# Nanobody design against a hemerythrin-like protein

The target was a hemerythrin-like domain-containing protein from a hydrothermal vent metagenome.

Target sequence: MGFRLDSKFLTGVSWQDRQHRDVMRNITDLFVAIENGDGSEEMLKLLAFLDEYVVVHFHEEEKVMNICHYPPELAHDHMHDHTAFIIVLSQYRVELELDNSIEQIKIIGLSLRDWLEEHMMRMDKKLGVFLTEMAVA

Starting nanobody, numbered sequentially: QVQLVESGGGLVQAEGSLRLSCLVSGDFNIYASMGWYRQAPGKQREFVARIIALGVINYADSVRGRFTISKDNSKKTLYLQMGSLQPEDTAVYYCRLIQSGDYWGQGTQVTVSS

Backbone model:
């Protein structure tokens, strides 16, 4: 399919960029569905994808931070973000059980999109630059 | 246990302002969703404003630009600054907290006279 990740989100590390592209595709599918008046199935798909994403993507990043001796302060901030996001996902699942209206789905979707974009641009990019510079050296 | 206590309601003239407060007692999750809802006589309870996890704020269209929601985690307090009040804003205003459970306050009356 022709989905392309905006270049501002690219880290230069192929597995990060592939995983980031996959999550942004799921978010895009959700908002297309909301425009068509039906986002509940796509929100469930996004949440299921994010459950897998935190297992695979976050653990891969945390593992390479440890193996490659990523500076401790940067590693701590990055891992703190990961922990916070896991808690946020749990909170949003509770909220959707109480209110699964299209308006609620849109608000939660916007929150998830904004967090993932910010995390990719700030935390994942820093790690990506670090890993790329190691490979050059 | 969690309890929510609203304050700051009252009688105000149209175009006036009020500030509502909601104090959380008990266990408070800083990622909890907090918001304000209101119920006018004979109407269903309606959404006014909320702050969800990560600090995202949303307003009902009817109050956007006139009301400001904010939260102070250290004081466990949610606020609603209401400006440019109109008679249609007359309602009982309820604080809501969603964390492991769904909690509501007892409500505070806001009456806007013409």
């Amino acid at each position: 399919m022709g989905f392309r990740l905006d270049s501002k989100f690219l880290t230069g590390v192929s597995w990060q960029d592939r995983q980031h592209r996959d999550v942004m595709r799921n978010i895009t599918d959700l908002f297309v569905a909301i425009e068509n008046g039906d986002g509940s199935e796509e929100m469930l798909k996004l949440l299921a994808f994010l459950d897998e994403y935190v297992v695979v993507h976050f653990h891969e990043e945390e593992k390479v931070m440890n193996i490659c001796h990523y500076p401790p302060e940067l590693a701590h901030d990055h891992m703190h973000d990961h922990t916070a996001f896991i808690i946020v996902l749990s909170q949003y699942r509770v909220e959707l059980e109480l209110d699964n209206s299209i308006e609620q789905i849109k608000i939660i979707g916007l929150s998830l999109r904004d967090w993932l974009e910010e995390h990719m641009m700030r935390m994942d990019k820093k790690l990506g630059v670090f890993l790329t510079e190691m490979a050059v050296a | 246990q969690v309890q929510l206590v609203e304050s700051g309601g009252g009688l105000v003239q149209a175009e006036g302002s009020l500030r509502l407060s909601c104090l959380v007692s008990g266990d408070f999750n800083i990622y909890a969703s907090m918001g304000w809802y209101r119920q006018a006589p004979g109407k269903q309870r309606e959404f006014v404003a909320r702050i969800i996890a990560l600090g995202v704020i949303n307003y009902a269209d009817s109050v956007r630009g006139r009301f400001t929601i904010s939260k102070d985690n250290s004081k466990k307090t949610l606020y609603l600054q209401m400006g440019s009040l109109q008679p249609e804003d007359t309602a009982v205003y309820y604080c809501r907290l969603i964390q492991s459970g769904d909690y509501w306050g007892q409500g505070t009356q806001v009456t806007v006279s013409s």

All structures and binding outcomes here were predicted from modelled complexes rather than measured.

1. I98F/D102I was predicted to bind far worse than the starting parent sequence. In CDR3, binder Ile98 had rested against target Leu98 and hydrogen-bonded through its backbone to target Gln91, while binder Asp102 only grazed that leucine. The variant could not be placed reliably. A phenyl ring may have been too bulky here, although the edits were not separated.

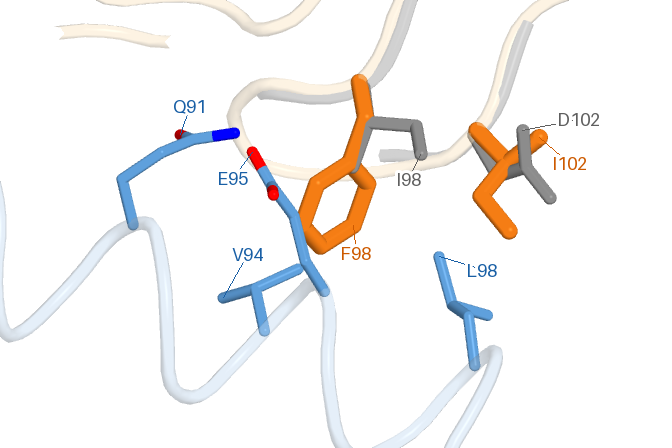
I98F/D102I overlaid on the parent pose near target Gln91 and Leu98, with old side chains gray, new ones orange and target residues blue. Dashes in these pictures mark polar contacts in a single prediction; some don't hold up in repeat predictions, and the text doesn't count them.

2. L54E/D102E ranked far lower and gave no dependable binding geometry. Binder Leu54, in CDR2, had lain against target Val88 and Trp115. Burying a carboxylate on such a nonpolar patch costs hydration, so L54E seemed a likelier cause than the conservative change at peripheral Asp102.

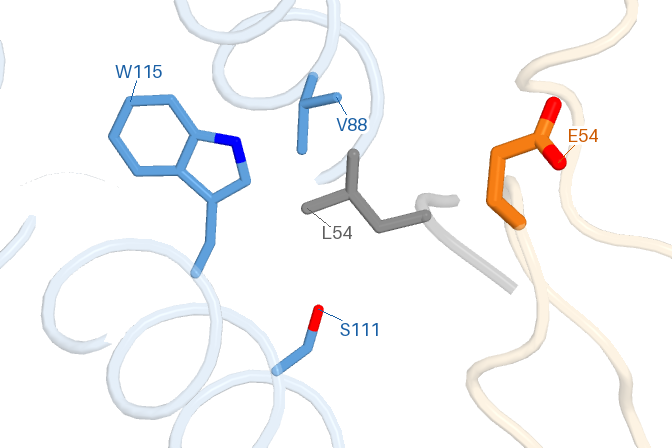
L54E overlaid on the parent pose beside target Val88, Ser111 and Trp115.

3. With V56P/I98A, the modelled interaction became much weaker and its geometry uncertain. Binder Val56 had contacted target Ser111, and proline could have distorted CDR2 there. Alanine would also have removed most of the side chain with which binder Ile98 reached target Leu98.

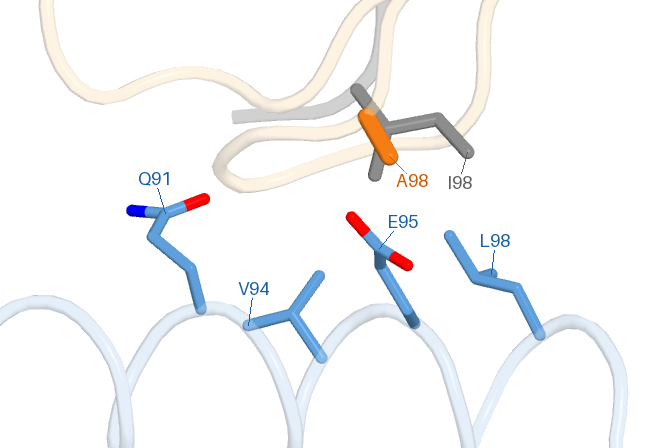
I98A with target Gln91, Val94, Glu95 and Leu98.

4. R50S/L54Q was strongly disfavored by the calculation, which found no convincing arrangement. Serine was probably too short to replace the hydrogen bond from binder Arg50 to target Gln104. Glutamine, though uncharged, put a polar amide where leucine had covered target Val88 and Trp115.

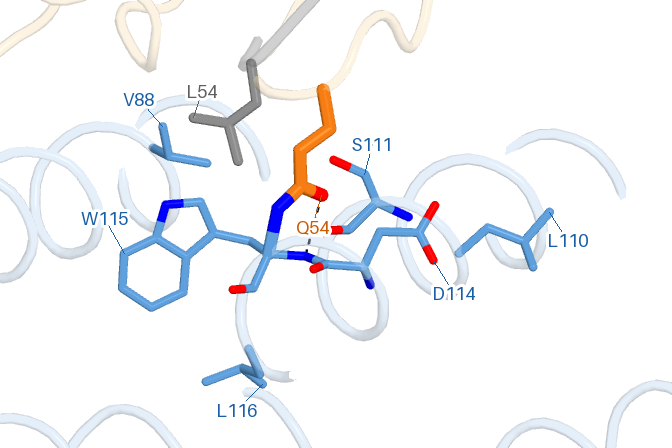
L54Q with target Val88, Ser111 and Trp115.

5. Y31F/R50N ranked lower. Binder Tyr31, in CDR1, had spanned target Ala84, Ile87 and Val88. Phenylalanine kept the ring but lacked the hydroxyl, and asparagine lacked arginine's reach toward target Gln104. Either loss could have mattered, and the model was too uncertain to show new contacts.

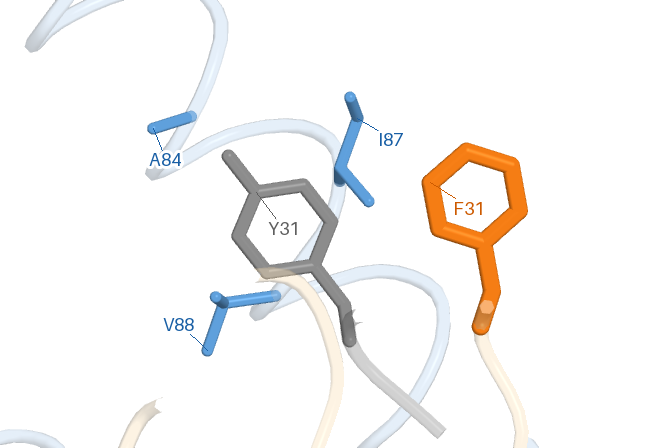
Y31F with target Ala84, Ile87 and Val88.

6. For S33G/N58S, predicted binding was far worse, with no settled orientation. Binder Ser33 had touched target Glu95, and binder Asn58 had touched target Ile107. Shortening both side chains may have removed useful packing, and glycine may also have loosened the backbone at the end of CDR1.

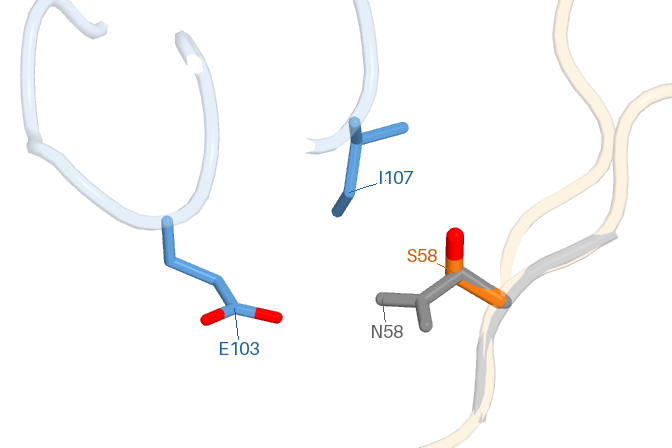
N58S overlaid on the parent pose beside target Glu103 and Ile107.

7. S33T/A53E ranked far lower and yielded no trustworthy complex. Binder Ala53 had fitted its methyl group against target Val88 and Tyr92, a spot probably too tight and nonpolar for glutamate. The effect of threonine's extra methyl near target Glu95 could not be isolated.

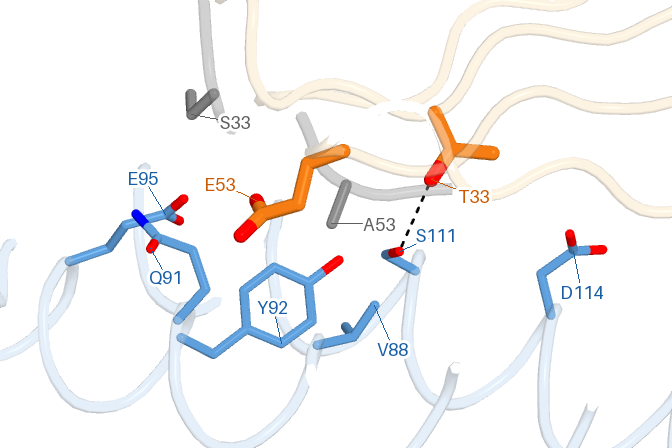
S33T/A53E with target Val88, Tyr92 and Glu95.

8. R50N/N58F greatly weakened the modelled interaction, leaving the binder's placement unclear. Phenylalanine might in principle have suited target Ile107, but the arginine that bonded to target Gln104 was gone again. Every replacement of binder Arg50 ranked lower, suggesting that this bond mattered, though each came with a second edit.

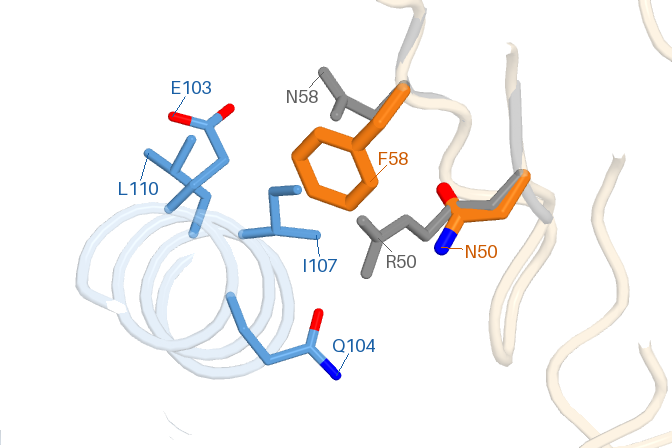
R50N/N58F overlaid on the parent pose near target Glu103, Gln104 and Ile107.

9. V56T/N58H was predicted to bind better and became the parent sequence. Binder His58 kept the contact that asparagine had made with target Ile107. Binder Thr56 only brushed target Ile107 and Ser111, whereas valine had packed against that serine. Histidine's broader face or threonine's hydroxyl may have suited this partly polar surface, but the contacts did not clearly explain the gain.

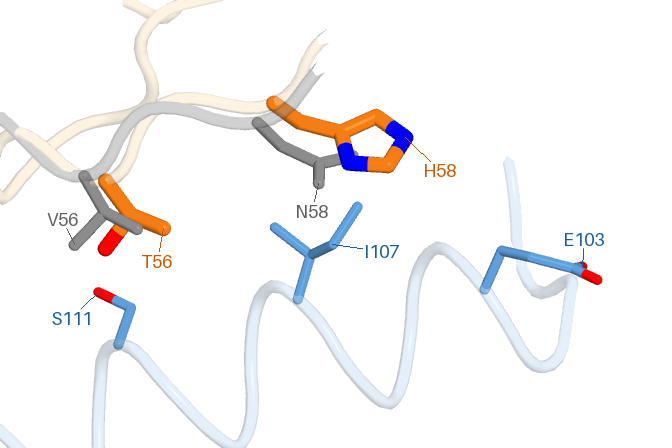
V56T/N58H with target Glu103, Ile107 and Ser111.

10. Y31L/H58Y ranked lower than the new parent sequence. Binder Tyr58 reached target Glu103 and Lys106 as well as Ile107. Elsewhere, binder Arg96 gained a salt bridge to target Asp99, and binder Ile98 met target Glu95. However, binder Leu31 merely skimmed target Ile87, Val88, Gln91 and Glu95, so losing the aromatic packing of Tyr31 may have outweighed the added contacts.

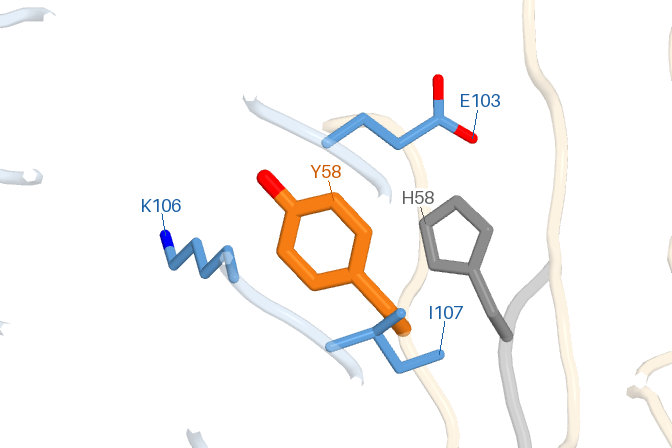
H58Y with target Glu103, Lys106 and Ile107.

11. A53W/L54Q was heavily disfavored, and no reliable interface emerged. Tryptophan probably overfilled the space that binder Ala53 had occupied against target Val88 and Tyr92. Glutamine again replaced nonpolar binder Leu54, which in this parent sequence both covered target Val88 and Trp115 and made a backbone hydrogen bond to target Tyr92.

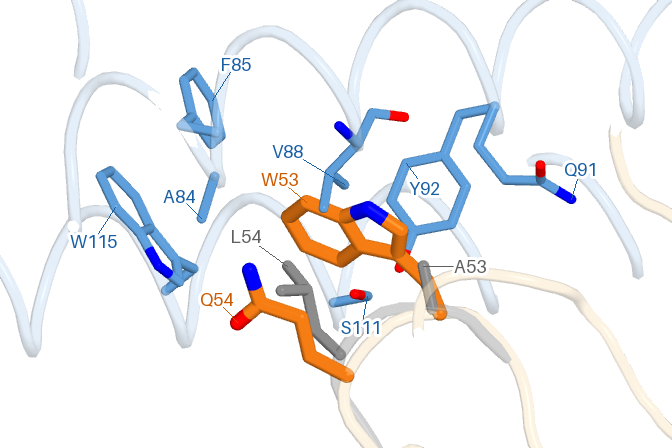
A53W/L54Q overlaid on the parent pose near target Val88, Tyr92 and Trp115.

12. With A32L/A53G, the modelled interaction was much weaker and poorly defined. Binder Ala32 had only just reached target Gln91, and leucine might have crowded it or disturbed CDR1. Glycine at binder position 53 removed the methyl facing target Val88 and Tyr92 and may have made CDR2 too flexible.

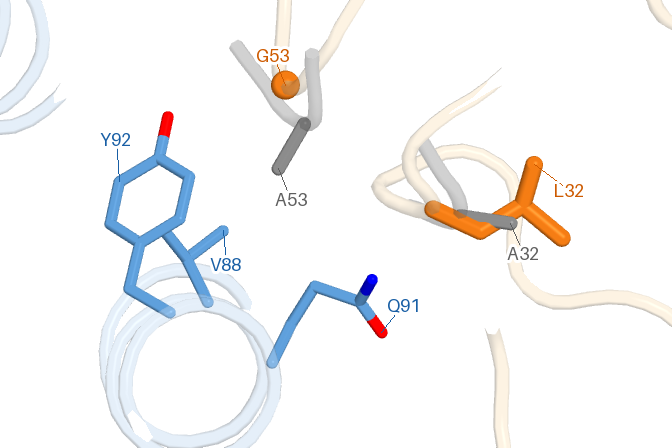
A32L/A53G overlaid on the parent pose beside target Val88, Gln91 and Tyr92.

13. Y31W/S33E was predicted to bind far worse, without a credible binding mode. The larger indole may not have fitted where binder Tyr31 lay on target Ala84, Ile87 and Val88. Binder Ser33 had lightly touched target Gln91 and Glu95, so glutamate there also risked repulsion between like charges.

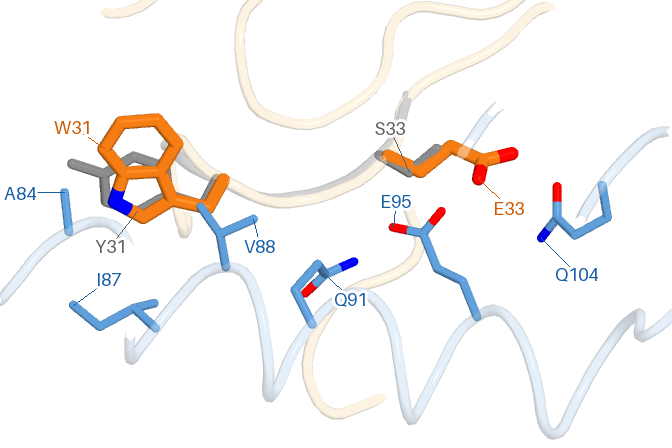
Y31W/S33E overlaid on the parent pose near target Ile87, Val88 and Glu95.

14. I52F/D102R ranked far lower. Binder Phe52 retained isoleucine's contacts with target Tyr92, Ile107 and Ile108 and added Gln104. Binder Arg102 made only glancing contact with target Leu98, against which Asp102 had packed in this parent sequence. Crowding by the ring or the charge reversal may have hurt, but these modest contact changes did not explain so large a drop.

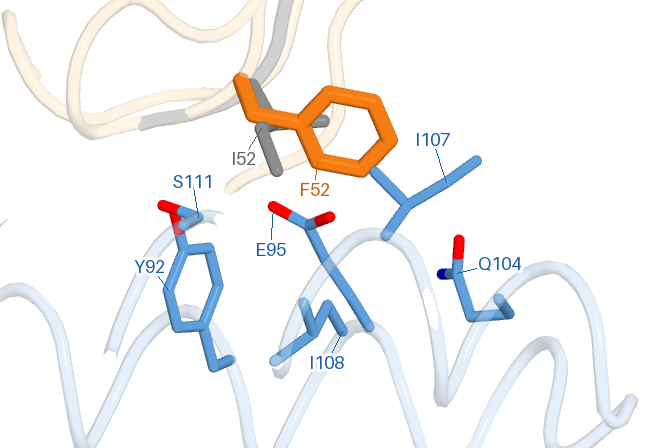
I52F with target Tyr92, Gln104, Ile107 and Ile108.

15. Y31T/A53K was strongly disfavored by the calculation, and its contacts could not be assigned. Threonine offered much less surface than tyrosine to target Ala84, Ile87 and Val88. Lysine, like glutamate earlier, was probably too long and too charged for alanine's place against target Val88 and Tyr92.

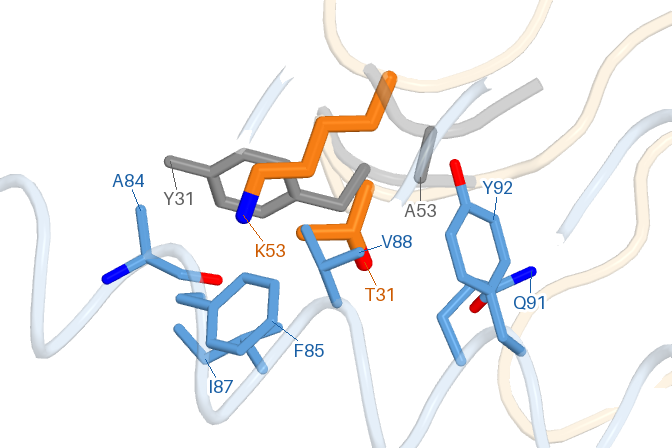
Y31T/A53K overlaid on the parent pose near target Ala84, Ile87, Val88 and Tyr92.

16. N29S/I52L strengthened the modelled interaction, and both edits entered the parent sequence. Binder Ser29 had no persistent target contact, whereas asparagine had brushed target Ile87 and Gln91. Binder Leu52 met target Tyr92, Ile107 and Ile108 as isoleucine had, and binder Thr56 gained a hydrogen bond to target Ser111. Leucine's different branching may have let CDR2 settle more comfortably, though neither edit was tested alone.

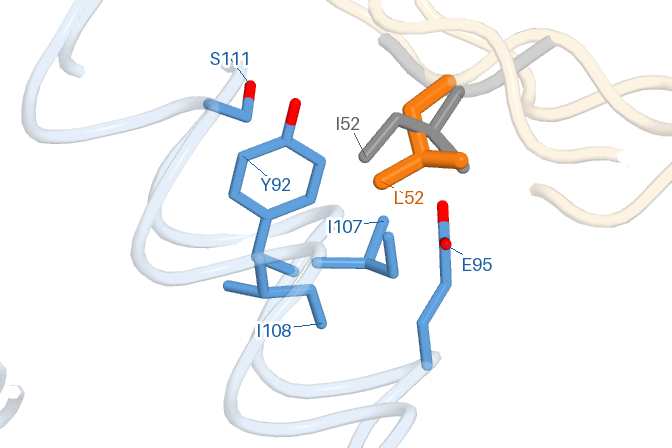
I52L with target Tyr92, Ile107, Ile108 and Ser111.

17. L54V/I98F ranked far below that parent sequence and could not be positioned with confidence. Valine was nonpolar but perhaps too short to bridge target Val88 and Trp115 as binder Leu54 had. Phenylalanine again replaced the isoleucine beside target Gln91 and Leu98, so either edit could have been responsible.

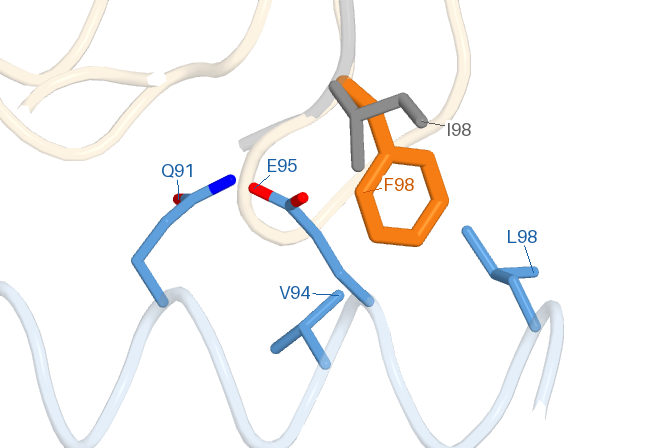
I98F overlaid on the parent pose beside target Gln91, Val94, Glu95 and Leu98.

The best design overall carried N29S/I52L/V56T/N58H, from variants 9 and 16. It was predicted to bind far better than the starting nanobody, with moderate confidence in its modelled interface.

Final sequence: QVQLVESGGGLVQAEGSLRLSCLVSGDFSIYASMGWYRQAPGKQREFVARILALGTIHYADSVRGRFTISKDNSKKTLYLQMGSLQPEDTAVYYCRLIQSGDYWGQGTQVTVSS

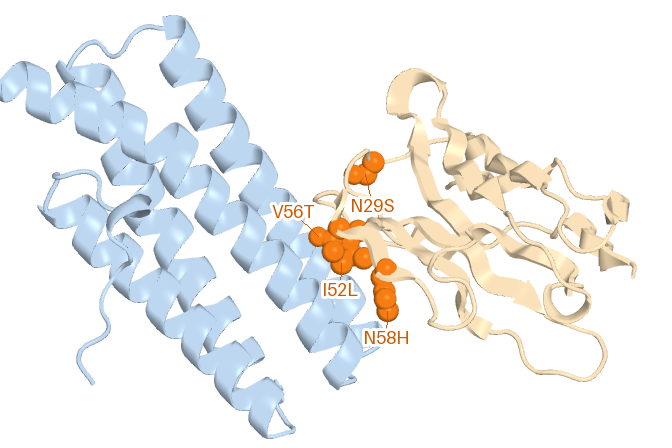
The final complex, with the target pale blue, the binder pale orange and side chains that differ from the start as orange spheres.

On this helical site, the predictions favored a closely fitted nonpolar core, supplied mostly by CDR2. Binder Leu52 lay against target Tyr92, Ile107 and Ile108, small binder Ala53 against target Val88 and Tyr92, and binder Leu54 against target Val88 and Trp115. From the other loops, aromatic Tyr31 covered target Ala84, Ile87 and Val88, while aliphatic Ile98 met target Leu98 and bonded through its backbone to target Gln91.

Around that core, the predictions favored hydrogen-bonding side chains: binder Arg50 for target Gln104, binder Thr56 for target Ser111, and binder His58, which in the final model bonded to target Glu103 while resting on Ile107.

Because all edits came in pairs, the preferences at single positions remained inferences. The calculation disfavored variants that put charge, bulk or glycine at binder position 53, a polar or shorter side chain at 54, or phenylalanine at 52 or 98, as well as those replacing binder Tyr31, Ser33, Arg50 or Asp102. It favored modest changes of shape and polarity that preserved the core.